Engineer: The target is an ACT domain-containing protein from Eubacteriales: MKQLSVFMENREGRLEEVLAVLKNNKVNIASLSLADTNEFGILRMLVNKPEAAYDALKRNGFSSRLTDVLAVKLSHRVGMLQELLEAICEVHINIEYMYALSTGGDDASMVLKTSNLEATEKTLRDKGVEIITPEEIGLDFD

The starting design is a 64-residue minibinder: GPRRIARFFRAQQEALRRAREENGDDPLYVIVHGDFDFAAEDDDKPLPEVEAMPLKEALRRYGR

Where do they meet?

Analyst: The binder's first helix lies across a largely hydrophobic target patch that includes L81, L85, I95, M98 and M110, with binder F9 at its centre and binder F38 alongside. The binder's strand pairs with the target backbone at L34 and D36, and its second helix rests on target L15, E16 and L19. All structures and outcomes here are computed predictions, untested by experiment.

Engineer: In the first round, does Q12I/V30A/L55F loosen the binder's hold?

Analyst: Yes, the predicted hold is reduced. Originally, binder Q12 hydrogen-bonds to the target's A100 backbone, binder V30 pairs with target L34, and binder L55 touches target L19. Isoleucine cannot make that side-chain bond, and alanine suits strands less than valine. Either might matter, but the variant has no reliable pose to check.

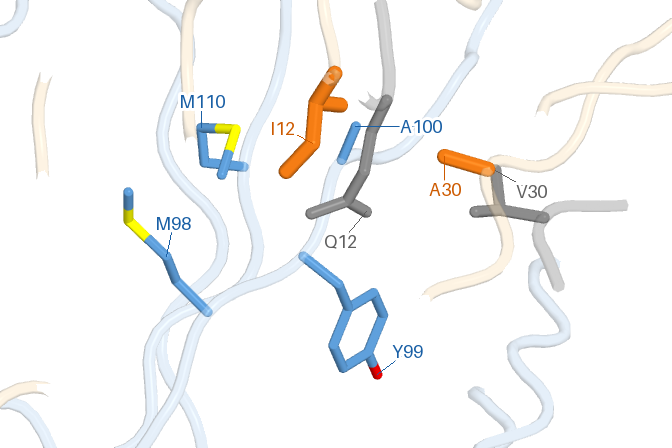
Q12I and V30A near target M98, Y99, A100 and M110, with old side chains gray, new ones orange and target residues blue. Dashes in these pictures mark polar contacts in a single prediction; only those that persist from model to model count as bonds in the text.

Engineer: Would R3P/R64E bind better or worse than the running best?

Analyst: Worse, by prediction. Binder R3 rests against target Q82, and binder R64 grazes target E12 and G13. The new placement is uncertain, but proline may disturb the helix, and glutamate may be repelled by nearby target acids.

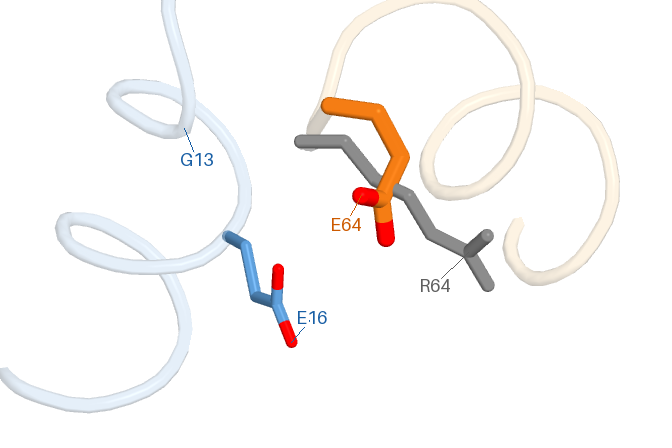
R64E beside target G13 and E16.

Engineer: Consider I5L/F8V. Does it raise, lower or preserve binding?

Analyst: It lowers predicted binding. Binder I5 sits against target L85 and I95, while binder F8 only brushes target M98. Both replacements stay hydrophobic, so shape or valine's weak helix preference could be responsible, though no dependable pose emerges.

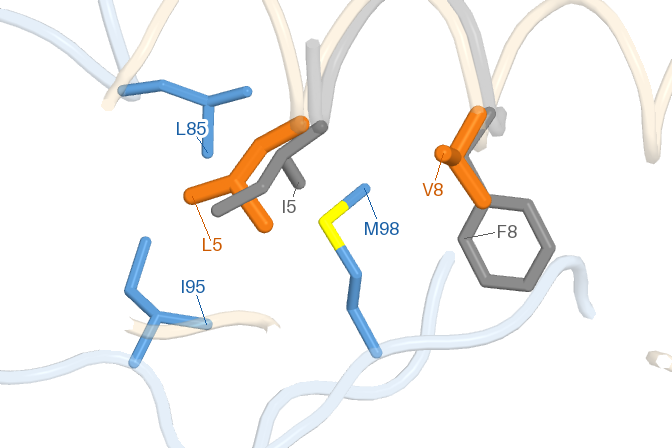
I5L and F8V with target L85, I95 and M98.

Engineer: Does P2M/V32M weaken the hold?

Analyst: Yes, the modelled hold weakens, and the starting design remains the running best. Binder P2 touches target L85 and E86, and binder V32 makes backbone bonds to target L34 and D36. Methionine may support that strand less well, but the new contacts are unresolved.

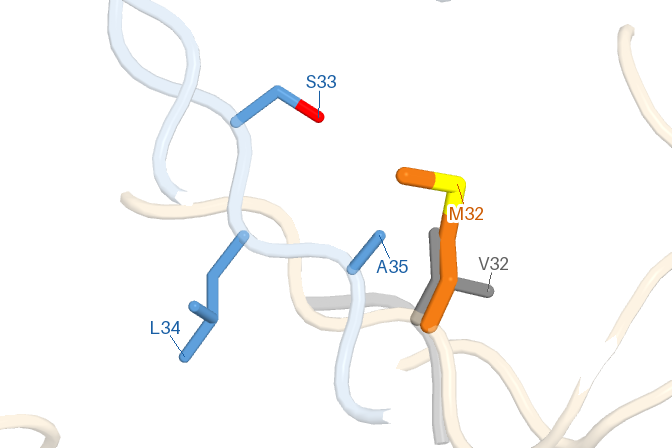
V32M beside target S33, L34 and A35.

Engineer: Would Q13F/Y29I bind better or worse?

Analyst: Better, in the prediction, and both edits carry forward. Binder positions 13 and 29 keep their respective target partners, A108 and L32. Binder R20 gains a hydrogen bond to the target's S102 backbone, and binder L55 reaches target L32. Phenylalanine plausibly suits the nonpolar patch and isoleucine the strand, but neither can take sole credit.

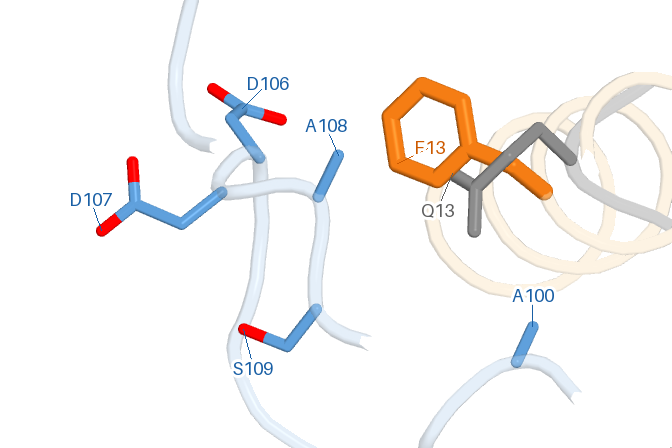
Q13F among target A100, D106, D107, A108 and S109.

Engineer: Take P2V/I5K/G63R. Does binding rise, fall or stay level?

Analyst: Computed binding rises, making this the running best. Binder V2 still meets target L85 and E86. Binder K5 gives up target L85 but keeps I95 and M98, presumably through its hydrocarbon stem. Where glycine had no steady partner, binder R63 skims target E12, G13 and E16, and binder Y62 gains target D36. Positive charge may suit that acidic area, although the edits aren't separated.

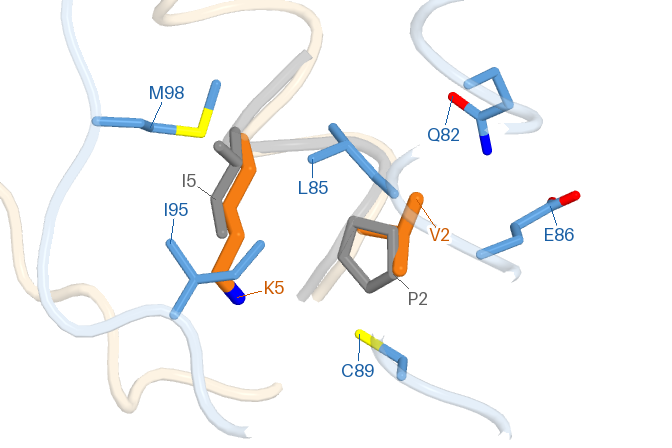
P2V and I5K with target L85, E86, I95 and M98.

Engineer: Does L16F/I29F reduce the hold?

Analyst: Yes, the predicted hold drops sharply. Binder position 16 loses target A100 and keeps S102. Binder F29 spreads from target L32 onto L15, L34 and L43, yet binder L28 loses its backbone bond to target S102, and binder I31 leaves target L34. The added bulk may displace the strand.

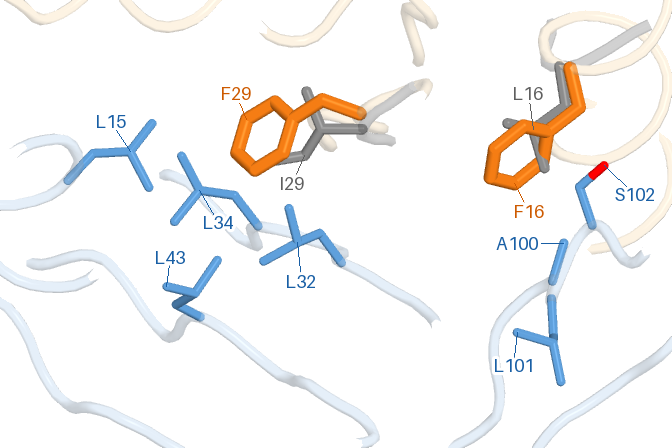
I29F and L16F with target L15, L32, L34, L43, A100 and S102.

Engineer: Would V2Y/Q12W do better or worse than the running best?

Analyst: Neither; expected binding is about the same, so the edits aren't kept. Binder Y2 adds target Q82 and C89 and a hydrogen bond to E86. Binder W12 adds packing against target S33 and A100 and retains the bond to A100's backbone. Losses elsewhere, including binder L28's bond to target S102, may offset these gains.

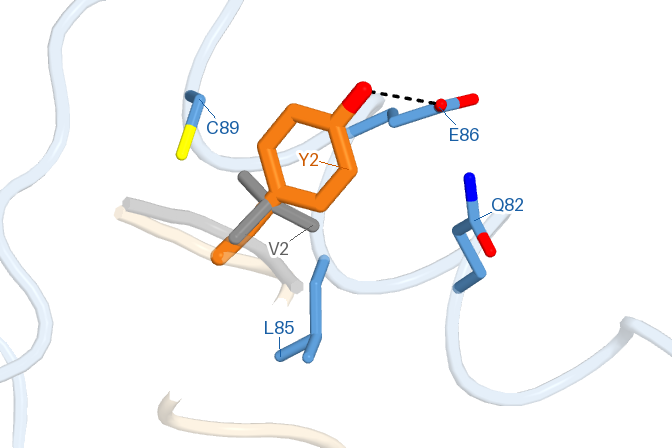
V2Y with target Q82, L85, E86 and C89.

Engineer: Consider L28Q/V32L. Is binding raised, lowered or preserved?

Analyst: Lowered, as modelled. Both positions keep their backbone bonds, 28 to target S102 and 32 to target L34 and D36, though binder Y62 loses target R11. The contacts explain little. Leucine, like methionine earlier, may suit the strand less than valine.

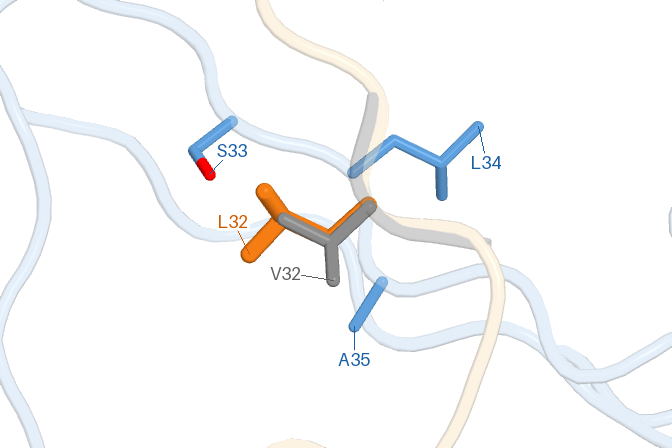
V32L next to target S33, L34 and A35.

Engineer: Does F38N/L55F/R63L loosen the hold?

Analyst: Yes, the computed hold is far weaker. Binder F38 covers target I95 through M98, whereas asparagine finds no lasting contact. Binder F55 loses target L19. Binder L63 gains a backbone bond to target G13 and contact with L15 and L34, but binder Y62 loses target R11, L34 and D36. Removing the ring at 38 is one plausible cause among several.

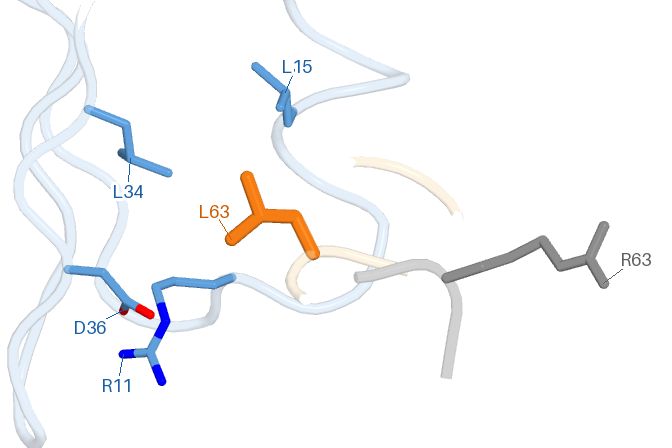
R63L near target R11, L15, L34 and D36, with the old binder laid onto the new pose.

Engineer: Would V2P/K5I/I29Y bind better or worse?

Analyst: Far worse, by prediction. All three edits restore starting residues. Binder P2 keeps valine's partners, binder I5 trades target M98 for L85, and binder Y29 extends beyond target L32 to L15, L34 and L43. That resembles phenylalanine at 29, suggesting a ring fits poorly despite touching more.

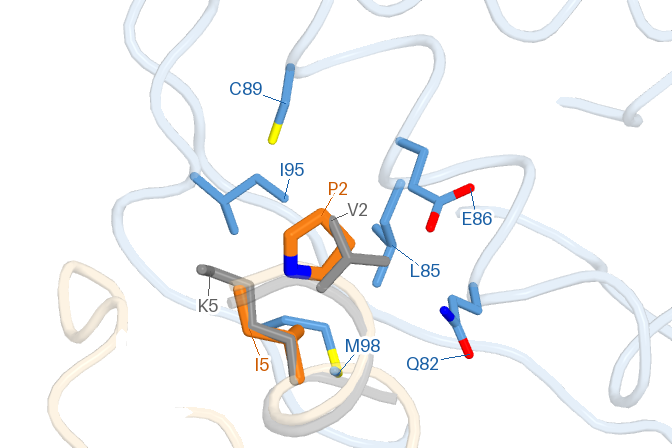
V2P and K5I with target L85, E86, I95 and M98.

Engineer: Take F9S/R10F. Does it raise, lower or preserve binding?

Analyst: It lowers expected binding. Binder F9 fills a pocket lined by target L74, L81, M98, A100 and M110, among others, while serine reaches only L81 and M110. Binder position 10 goes from glancing contact to lying against target R77 and L81, which apparently cannot compensate for an underfilled pocket.

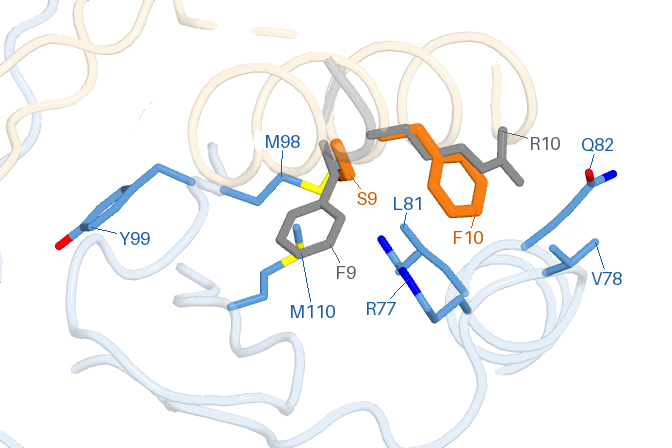
F9S and R10F with target R77, L81, M98, Y99 and M110.

Engineer: Does V2P/I29Y reduce the hold when binder K5 stays?

Analyst: Yes, the predicted hold is greatly reduced, so the earlier drop doesn't require K5I. Binder P2 again keeps target L85 and E86, and binder Y29 again spreads onto target L15, L34 and L43. Suspicion falls on the ring, but proline's share isn't isolated.

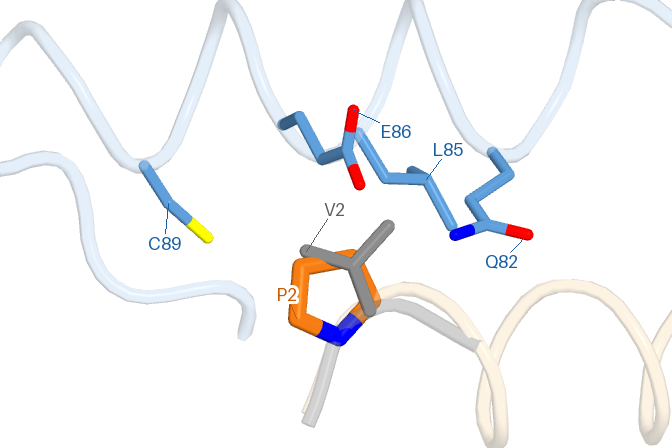
V2P beside target Q82, L85, E86 and C89.

Engineer: Would F9E/L55A bind better or worse than the running best?

Analyst: Far worse in the prediction, with no trustworthy pose. Glutamate would put a charge in the hydrophobic pocket that binder F9 occupies, and alanine would shorten binder L55's reach toward target L19 and L32. Either could be costly.

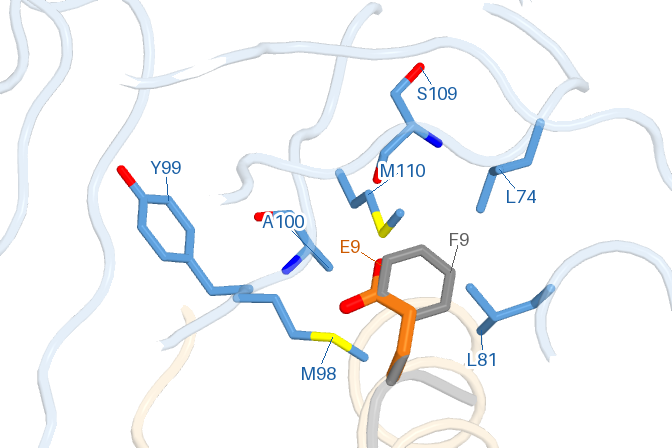
F9E among target L74, L81, M98, A100 and M110.

Engineer: Consider A6M/Q12V/L28F. Does binding rise, fall or stay level?

Analyst: Modelled binding falls steeply. Beforehand, binder A6 touches target L81, binder Q12 bonds to target A100, and binder L28's backbone bonds to target S102. Methionine might crowd the helix contact, and valine cannot make glutamine's bond, but the variant can't be placed reliably.

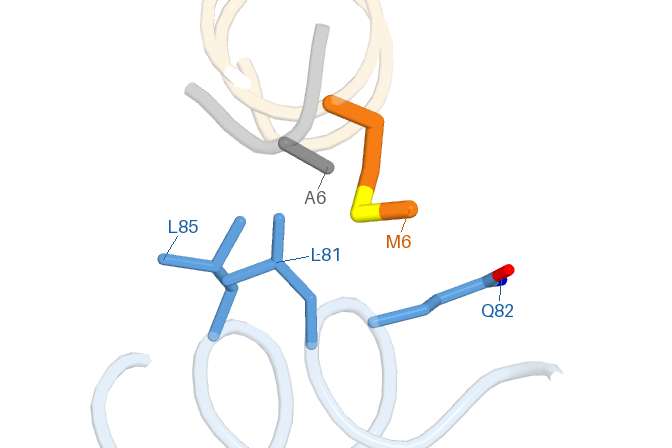
A6M beside target L81, Q82 and L85.

Engineer: Does A6L/R63D weaken the hold?

Analyst: Yes, the expected hold is much weaker. Binder L6 extends from target L81 to Q82 and L85. Binder D63 replaces arginine's light contacts with hydrogen bonds to the target backbone from G13 through E16, but sits near E16's negative charge. Repulsion there, or crowding at binder position 6, may outweigh the new bonds.

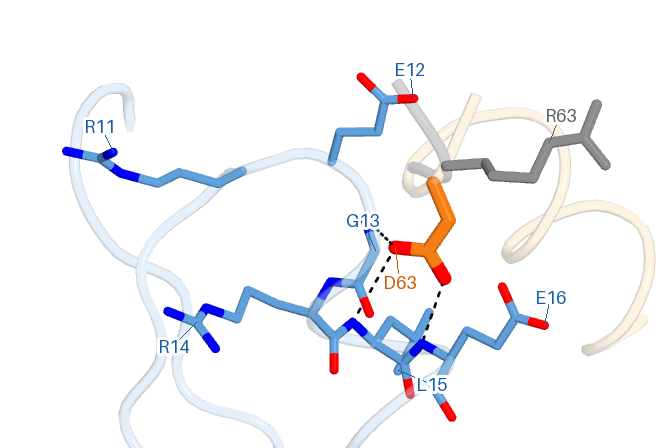
R63D with target E12, G13, R14, L15 and E16.

Engineer: Would F9M/P27Q bind better or worse?

Analyst: Better, as predicted, and both edits are kept. Binder M9 touches less than phenylalanine but retains target L81, M98, Y99, A100 and M110, while binder F13 picks up target L74 and A100. Unlike serine or glutamate, methionine keeps the pocket's occupant nonpolar. Binder Q27 bonds to the backbone of target I29 and touches target L32, where proline had no stable contact. Either edit could drive the gain.

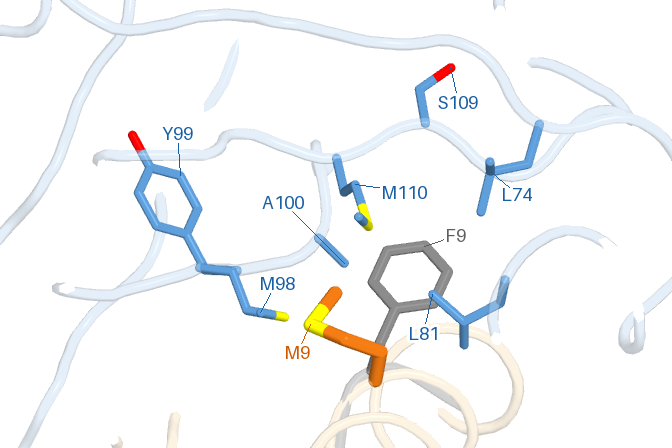
F9M among target L74, L81, M98, Y99, A100 and M110.

Engineer: Which design is best overall?

Analyst: The one carrying P2V/I5K/F9M/Q13F/P27Q/Y29I/G63R, which has a confidently modelled interface and is predicted to bind far better than the start: GVRRKARFMRAQFEALRRAREENGDDQLIVIVHGDFDFAAEDDDKPLPEVEAMPLKEALRRYRR

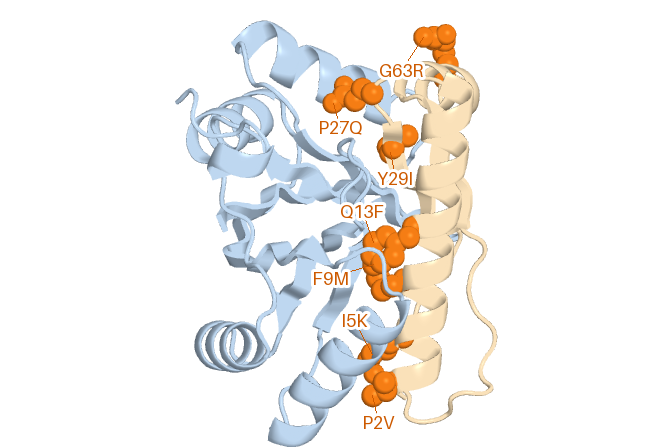
The final complex, with the target pale blue, the binder pale orange and side chains that differ from the start as orange spheres.

Engineer: What does this target want from a binder?

Analyst: Because edits came in groups, preferences at single positions are inferences. On the binder's first helix, the predictions favor hydrophobic M9 and F13 sharing the pocket around target A100 and M110. They are flanked by the binder's compact V2 and A6, its long-stemmed K5, and a hydrogen-bond donor at 12 for the target's A100 backbone.

Along the binder strand, the predictions favor beta-branched valine and isoleucine from 29 to 32, pairing with the target's L32 to D36 edge, with polar Q27 just before the strand. They also favor keeping binder F38 over target I95 to M98, binder L55 and L59 against target L19, and binder Y62 bonded to target D36. Binder R63 ends up in a salt bridge with target E16.

They disfavor designs with small polar or charged residues at binder position 9, rings at 29, bulk at 6, loss of the ring at 38, or an acid at 63. Extra contacts alone don't promise better predicted binding, particularly when they cost existing ones.